# Substitutions in a minibinder against a DSBA-like protein

The target is a DSBA-like thioredoxin domain-containing protein.

Target sequence: MKLIFVGDPMCSWCYGFHKEMTTLVEAMPDLEVQVVLGGLAAGSTQLLDDAGKQFRLTHWARVEQLSGAQFNREALLARTNFVYDTEPVCRAVATARLIKPAANLLTVFGAFQRAFYVDGLDTTDGEVLAGIGASALKAQGFDVDAEAFLAVWSSDEAIKAARADFALTRRLGVSGFPSLFVEQNGKIGQLSSGYATAASVQQTLMRLAA

Starting binder sequence: SNVTKNELIKFIQYVIRFAERMLRKARRFGQKGLARRYENLIKDLKALLAKTQAGKEKEVEKFYQQFEAIFAKYGFIL

In silico complex, binder last:
Amino acid sequence: MKLIFVGDPMCSWCYGFHKEMTTLVEAMPDLEVQVVLGGLAAGSTQLLDDAGKQFRLTHWARVEQLSGAQFNREALLARTNFVYDTEPVCRAVATARLIKPAANLLTVFGAFQRAFYVDGLDTTDGEVLAGIGASALKAQGFDVDAEAFLAVWSSDEAIKAARADFALTRRLGVSGFPSLFVEQNGKIGQLSSGYATAASVQQTLMRLAA
Amino acid sequence: SNVTKNELIKFIQYVIRFAERMLRKARRFGQKGLARRYENLIKDLKALLAKTQAGKEKEVEKFYQQFEAIFAKYGFIL
């Protein structure tokens, strides 16, 4: 039995959901988790103007109210000439998977979320992403430097890996982010679309395992 | 919220443009359920835009609350 988490590190609801995912994994330490990059705004070319910032802040306020998650609003408001393209950060998570398949990818995903939402870093910049990704892998005991991470992130292999995740997201029929699925006995069933509590997901998974 | 009528109009128009881009992407990749959700969102936003454009400055807070209700309804595809 495997849990499939479909998300995007620059999706605010995915960020607010991170606490529930952490709680679930801690309660079920033997649960296999597959992270699938959804690419919410992958390939966007639209500049983040004042209306776009208001759009994001409206979402952040709702997520904060529900989840208690911390947001660096000042960093968002201060951005200039910024395109809200989520492909680079999705590819960075895929890069970490390519370099170290044994890594806890949900933790790496969370490091990119905190970099954007808390630290106010530009998670569309390859050098910034490489620093975060290498640091996250080092924290798990893997010897990875930022230059090696950047080289893989820049490669055709990483680009294709992110695209394969986007294609899998389409095949799963994802209708919103985050989404949870369970794979059991070669079959995939949907558990949630949008926010769900760790307790409700755990209860469902435990029934399926019985 | 301290939003003027013109600011709310620009905000609604931005979200319509975002949703139209996402609708085209969903259609291109054959995601019929997702495309239907974006179609319904765009319909609701365009109706609100028309009301807001025709309304008075003193009604802006009412229109903003309606806009937030649309966000609550469609939040997971925005």

Every structure and outcome described here is computed rather than measured.

## Trial 1: tyrosine at 18, serine at 29

The binder takes tyrosine in place of Phe18 and serine in place of Phe29. These helix 1 rings rest on target Phe55 and Arg170, respectively. The variant ranks worse than the starting baseline. No reliable pose emerges, so contacts cannot explain why.

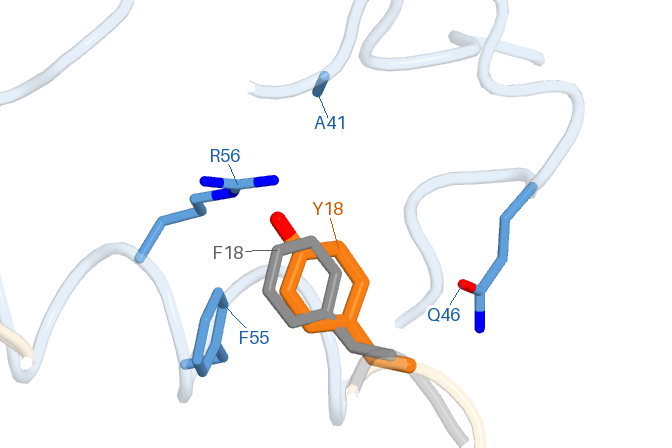
Tyrosine in place of Phe18, overlaid on the earlier pose near target Phe55 (old side chain gray, new orange, target blue). Each close-up shows one of several predicted models, with close polar atoms joined by dashes; the discussion ignores those that don't recur across predictions.

## Trial 2: aspartate at 25, tyrosine at 71

Next come aspartate in place of Lys25, which grazes target Gly39, Leu40 and Ala42, and tyrosine in place of Phe71, which meets target Phe55, Thr58 and His59 from helix 3. The pair is computed to be unfavorable. Its placement is uncertain; either the reversed charge or the added hydroxyl could be responsible.

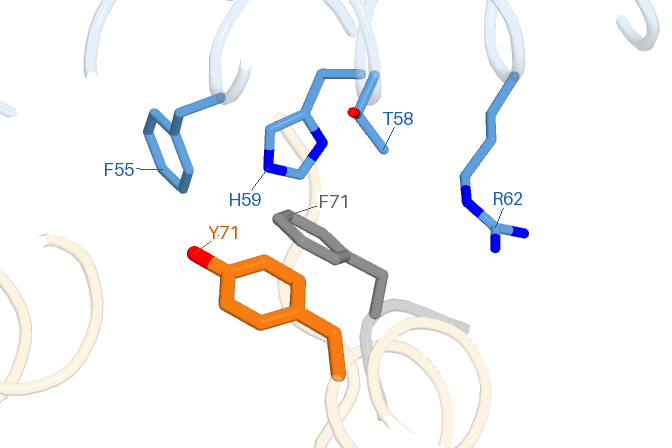
Tyrosine in place of Phe71, overlaid on the earlier pose near target Phe55 and His59.

## Trial 3: asparagine at 18

With asparagine in place of Phe18, which lies against target Phe55, the design ranks worse. It has no dependable pose, but this lone substitution suggests that a small polar amide is a poor replacement for hydrophobic bulk here.

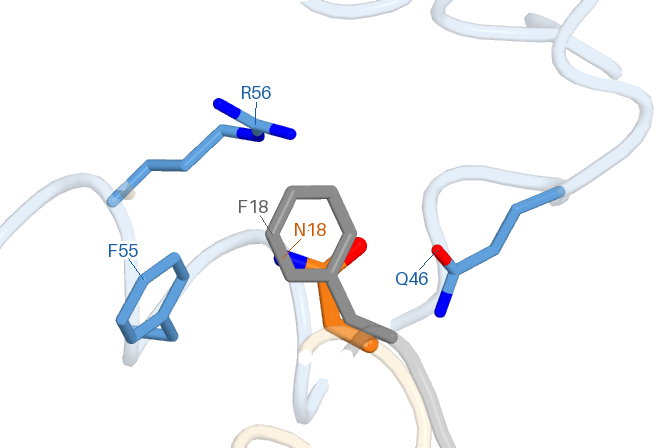
Asparagine in place of Phe18, with target Gln46, Phe55 and Arg56.

## Trial 4: tyrosine at 29, histidine at 78

This trial puts tyrosine in place of Phe29, beside target Arg170, and histidine in place of Leu78, the terminal residue touching target Phe55 and His59. The result ranks worse. Both substitutions add polarity, but without a trustworthy pose the cause stays open.

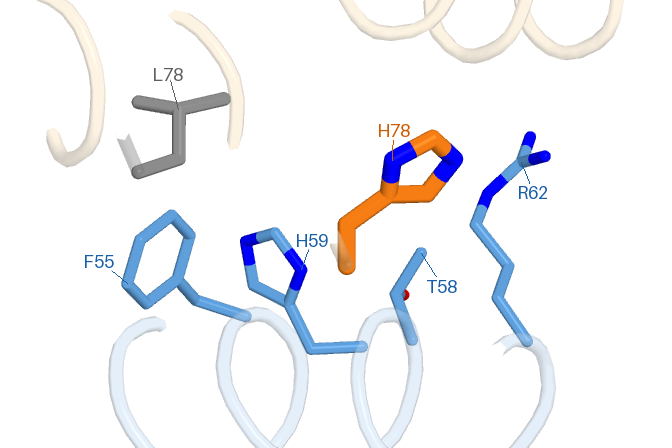
Histidine in place of Leu78, overlaid on the earlier pose near target Phe55 and His59.

## Trial 5: serine at 75, aspartate at 76

The binder's tail receives serine in place of Gly75 and aspartate in place of Phe76. Gly75 skims target Trp13 and His59. Phe76 contacts target Trp13, Gly194 and Tyr195, and shares a backbone hydrogen bond with Phe177.

This variant ranks better and becomes the baseline. Ser75 now leans on target Trp13, while Asp76 meets target Gly176 and keeps the backbone bond. Binder Arg21 also reaches target Gln46. Small polar residues may seat the tail more comfortably, though neither substitution can be credited alone.

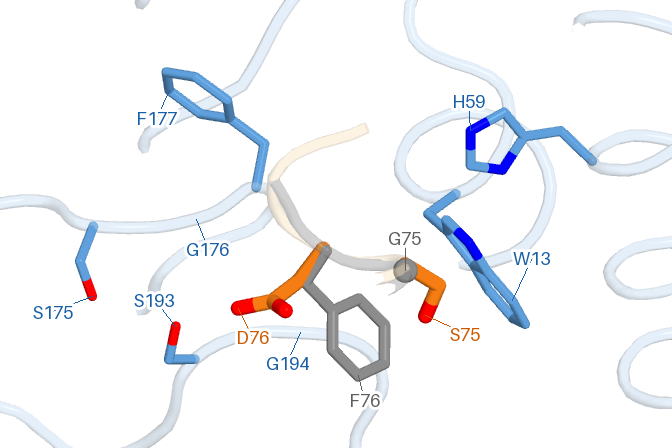
Serine in place of Gly75 and aspartate in place of Phe76, with target Trp13, Gly176 and Phe177.

## Trial 6: threonine at 14, glutamine at 78

Threonine goes in place of Tyr14, which covers target Ala51, Gly52 and Phe55 from helix 1. Glutamine goes in place of Leu78, which touches target Phe55 and His59 and bonds to the latter through its backbone. Together they rank far worse. No pose is convincing; losing nonpolar surface from two neighbors of target Phe55 is a plausible cause.

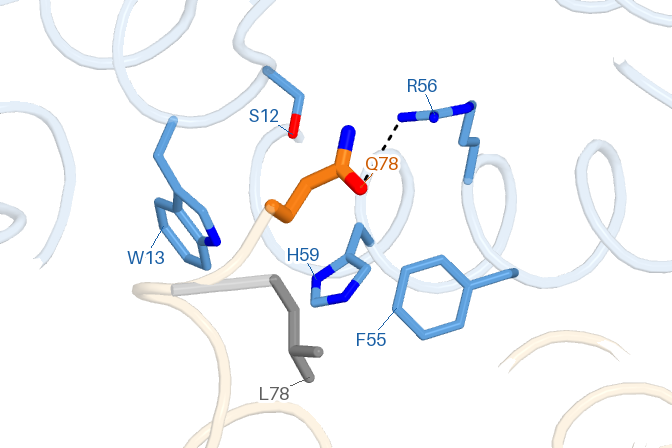
Glutamine in place of Leu78, with target Phe55, Arg56 and His59.

## Trial 7: leucine at 76, tyrosine at 78

Here the tail has leucine in place of Asp76, which adjoins target Gly176 and Phe177, and tyrosine in place of Leu78, next to target Phe55 and His59. The combination is computed to be unfavorable. Added bulk might crowd the tail, but the pose is too doubtful to tell.

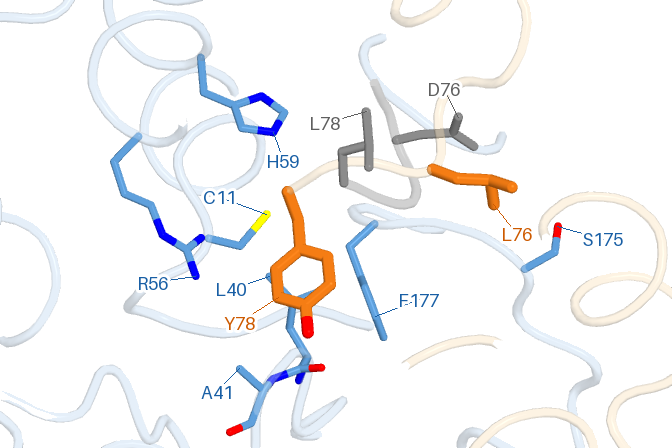
Leucine in place of Asp76 and tyrosine in place of Leu78, overlaid on the earlier pose near target His59 and Phe177.

## Trial 8: isoleucine at 22, arginine at 34

The substitutions are isoleucine in place of Met22, which brushes target Leu40, and arginine in place of Leu34, a helix 2 residue against target Ser175. The design ranks worse. Ile22 has no stable contact. Arg34 still meets Ser175, but binder Arg37 loses its hydrogen bond to that residue's backbone, and Asp76 leaves target Gly176. A second arginine may unsettle the fit along this target loop.

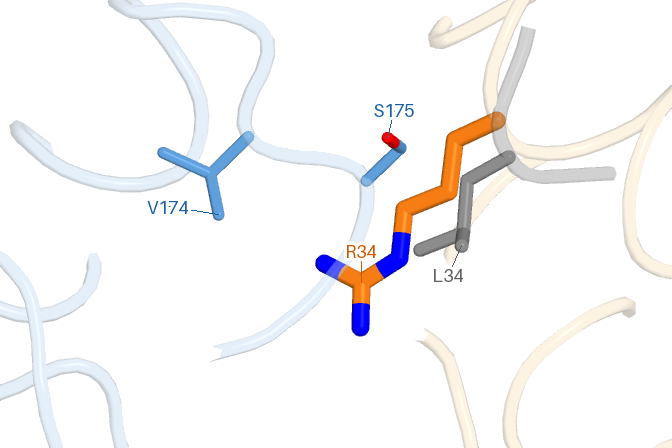
Arginine in place of Leu34, with target Val174 and Ser175.

## Trial 9: valine at 14, leucine at 18

Helix 1 takes valine in place of Tyr14 and leucine in place of Phe18. Both rings touch target Phe55, and the tyrosine also reaches Ala51 and Gly52. The pair is computed to be strongly unfavorable and yields no reliable pose. Valine may be too short to cover the tyrosine's patch, though its effect is not isolated.

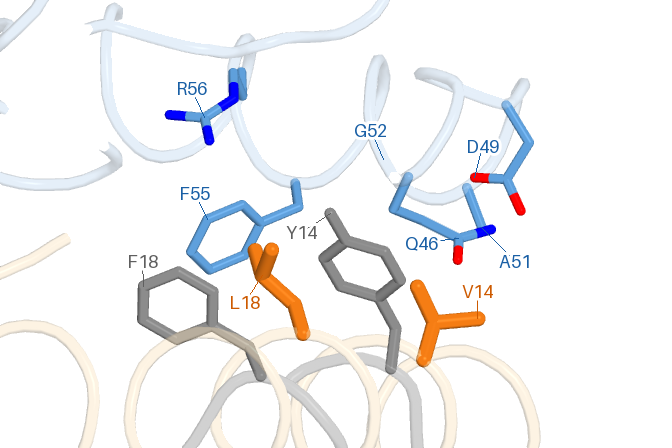
Valine in place of Tyr14 and leucine in place of Phe18, with target Ala51, Gly52 and Phe55.

## Trial 10: isoleucine at 71

Isoleucine in place of Phe71 removes a ring lying against target Phe55, Thr58 and His59. The variant ranks far better and is the new baseline.

Ile71 retains target Phe55 and His59 but releases Thr58. Binder Phe11 shifts from target Phe55 to Ala51, and binder Tyr14 gains hydrogen bonds with target Gln46 and the Leu47 backbone. A more compact hydrophobic residue on helix 3 apparently lets helix 1 settle into a better position.

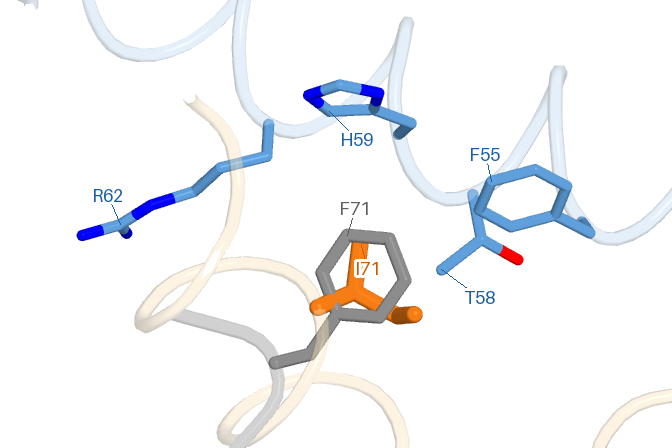
Isoleucine in place of Phe71, with target Phe55, Thr58 and His59.

## Trial 11: asparagine at 29, lysine at 33

Asparagine stands in place of Phe29, which rests on target Arg170, and lysine in place of Gly33, which scarcely reaches target Ser175. The ranking is essentially unchanged, so the baseline stays. Both contacts persist, suggesting that position 29 does not need a ring.

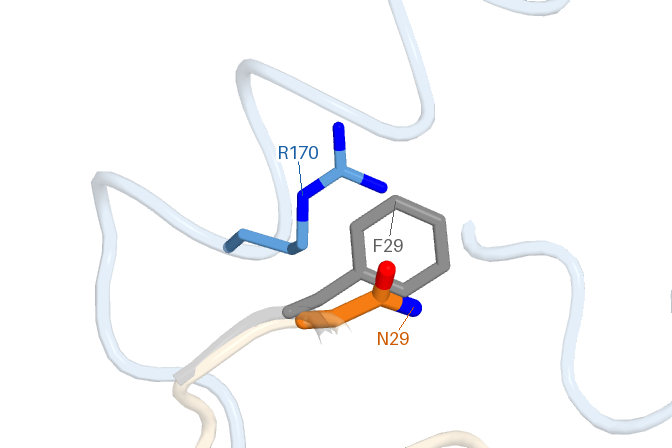
Asparagine in place of Phe29, with target Arg170.

## Trial 12: isoleucine at 11, arginine at 33

This variant has isoleucine in place of Phe11, which contacts target Ala51 and Gln54, and arginine in place of Gly33, at the fringe of target Ser175. The pair is computed to be favorable, and both enter the baseline.

Ile11 keeps both contacts and adds target Phe55, whereas Arg33 only grazes target Gly173, Ser175 and Gln190. Closer hydrophobic packing at 11 is a plausible reason, but the two contributions are not separated.

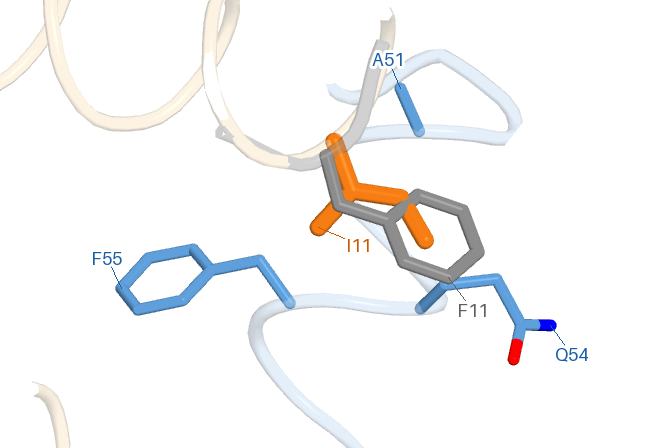
Isoleucine in place of Phe11, with target Ala51, Gln54 and Phe55.

## Trial 13: leucine at 18

Leucine in place of Phe18 now comes alone, replacing a ring that here only skirts target Ala41, Gln46 and Arg56. It ranks about level and is not retained. Leu18 contacts target Gln46 and Phe55, with a backbone hydrogen bond to Gln46, and binder Met22 reaches target Ala41. Binder Tyr14 loses its bond to target Leu47, perhaps offsetting these gains.

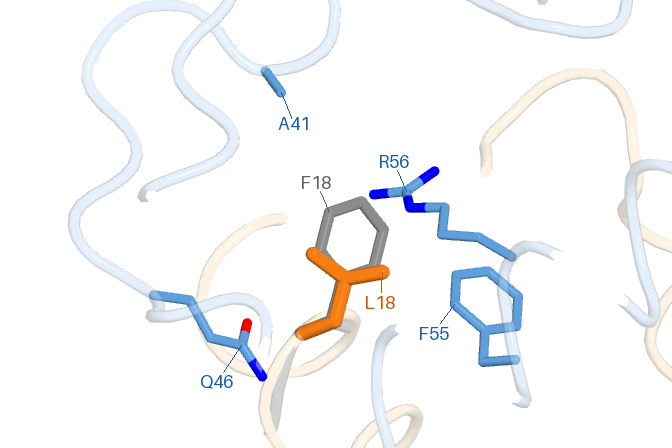
Leucine in place of Phe18, with target Gln46 and Phe55.

## Trial 14: lysine at 11, threonine at 76

Lysine goes in place of Ile11, which touches target Ala51, Gln54 and Phe55, and threonine in place of Asp76, beside target Gly176 and Phe177. The design ranks far worse. Thr76 preserves the aspartate's contacts, but Lys11 keeps only Gln54, and binder Tyr14 loses target Leu47, Asp49 and Ala51. A charge probably suits this largely nonpolar patch poorly.

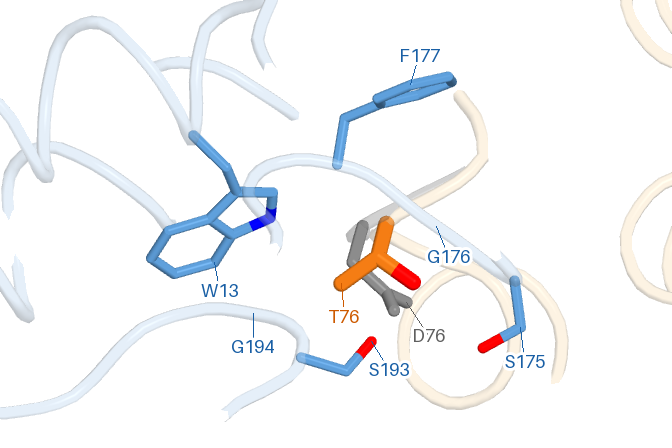
Threonine in place of Asp76, with target Gly176 and Phe177.

## Trial 15: glutamate at 78

Glutamate in place of Leu78 alters a residue that now rests on target Phe55 and bonds through its backbone to Arg56. The substitution is computed to be strongly unfavorable.

Glu78 hydrogen-bonds to target Ser12, touches His59 and forms a salt bridge with Arg56, but leaves Phe55. Binder Tyr14 also loses its bond to target Leu47. The new polar interactions probably cannot repay the lost packing and the cost of stripping water from a carboxylate.

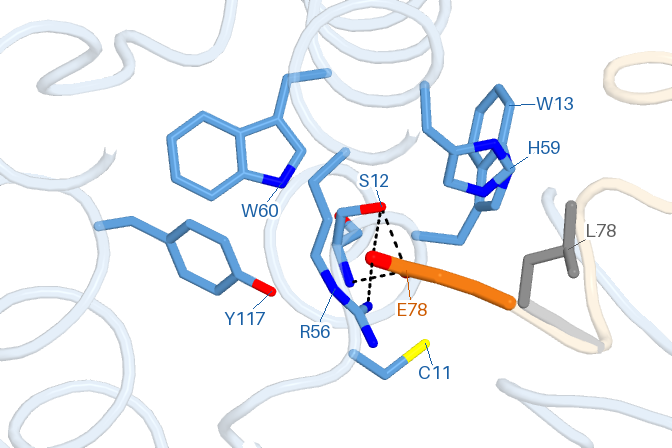
Glutamate in place of Leu78, with target Ser12, Arg56 and His59.

## Trial 16: methionine at 18, glutamate at 21

Helix 1 receives methionine in place of Phe18, which lightly touches target Gln46, and glutamate in place of Arg21, which hydrogen-bonds to it. The computed effect is about neutral, and the baseline stands. Met18 engages target Gln46 and Phe55, while Glu21 bonds to target Ser44 and Thr45. Lost hydrogen bonds to target Leu47 and Trp13 may cancel the benefit.

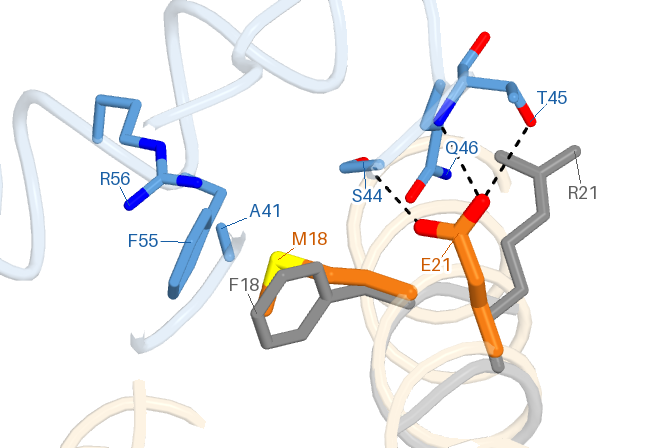
Methionine in place of Phe18 and glutamate in place of Arg21, with target Ser44, Thr45, Gln46 and Phe55.

## Trial 17: glutamine at 33, threonine at 76

With glutamine in place of Arg33, loosely adjoining target Ser175, and threonine in place of Asp76, against target Gly176 and Phe177, the design ranks about the same. Neither is kept. Gln33 remains peripheral and Thr76 preserves the packing and backbone bond, which points to Lys11 as the likelier problem in trial 14.

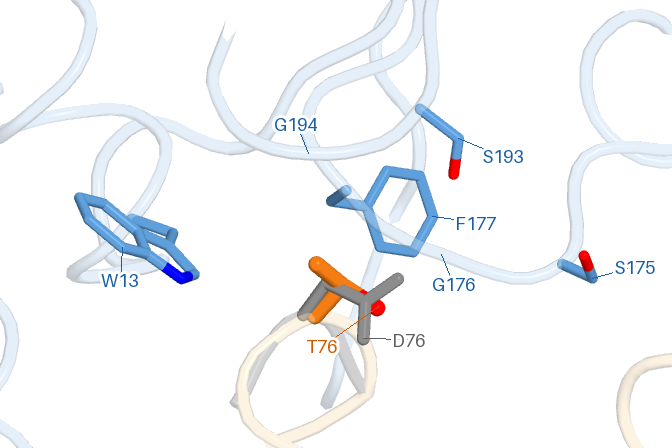
Threonine in place of Asp76, with target Ser175, Gly176 and Phe177.

## Trial 18: histidine at 71

Histidine in place of Ile71 changes a contact with target Phe55 and His59. The variant ranks worse. His71 keeps both, adds target Thr58 and hydrogen-bonds to His59, but binder Tyr14 and Ser75 lose their bonds to target Leu47 and His59, respectively. As with phenylalanine, a ring here seems to compromise the fit elsewhere.

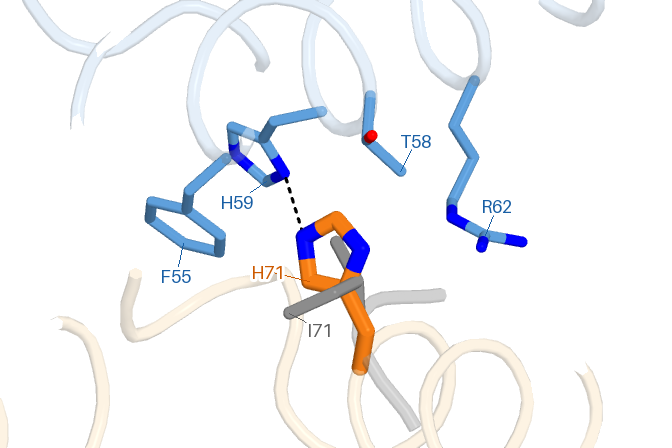
Histidine in place of Ile71, with target Phe55, Thr58 and His59.

## The final design and the target's preferences

The best design comes from trial 12 and ranks far better than the start. It carries Ile11, Arg33, Ile71, Ser75 and Asp76, and its interface is predicted with confidence.

Final binder sequence: SNVTKNELIKIIQYVIRFAERMLRKARRFGQKRLARRYENLIKDLKALLAKTQAGKEKEVEKFYQQFEAIIAKYSDIL

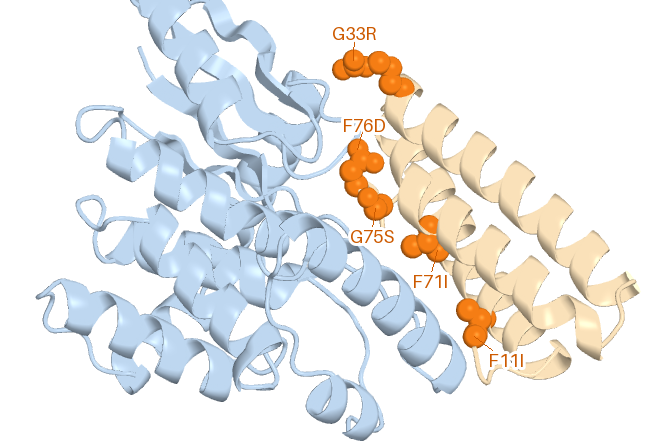
The final complex, with the target pale blue, the binder pale orange and substituted side chains as orange spheres.

The predictions favor surrounding target Phe55 with hydrophobic side chains: binder Ile11, Tyr14, Val15, Ile71 and Leu78. The clearest preference is for isoleucine over phenylalanine or histidine at 71. Tyrosine at 14 supplies both broad packing and hydrogen bonds, although it is only ever replaced alongside another residue.

In the tail, they favor serine at 75, against target Trp13, together with aspartate or threonine at 76, whose backbone bonds to target Phe177. Binder position 18 accepts phenylalanine, leucine or methionine, while 29 and 33 appear permissive.

The predictions argue against asparagine at 18, glutamate at 78 and, less directly, lysine at 11 or a short side chain at 14. Around target Phe55, they favor well-fitted nonpolar packing even when a polar replacement offers a new hydrogen bond or salt bridge.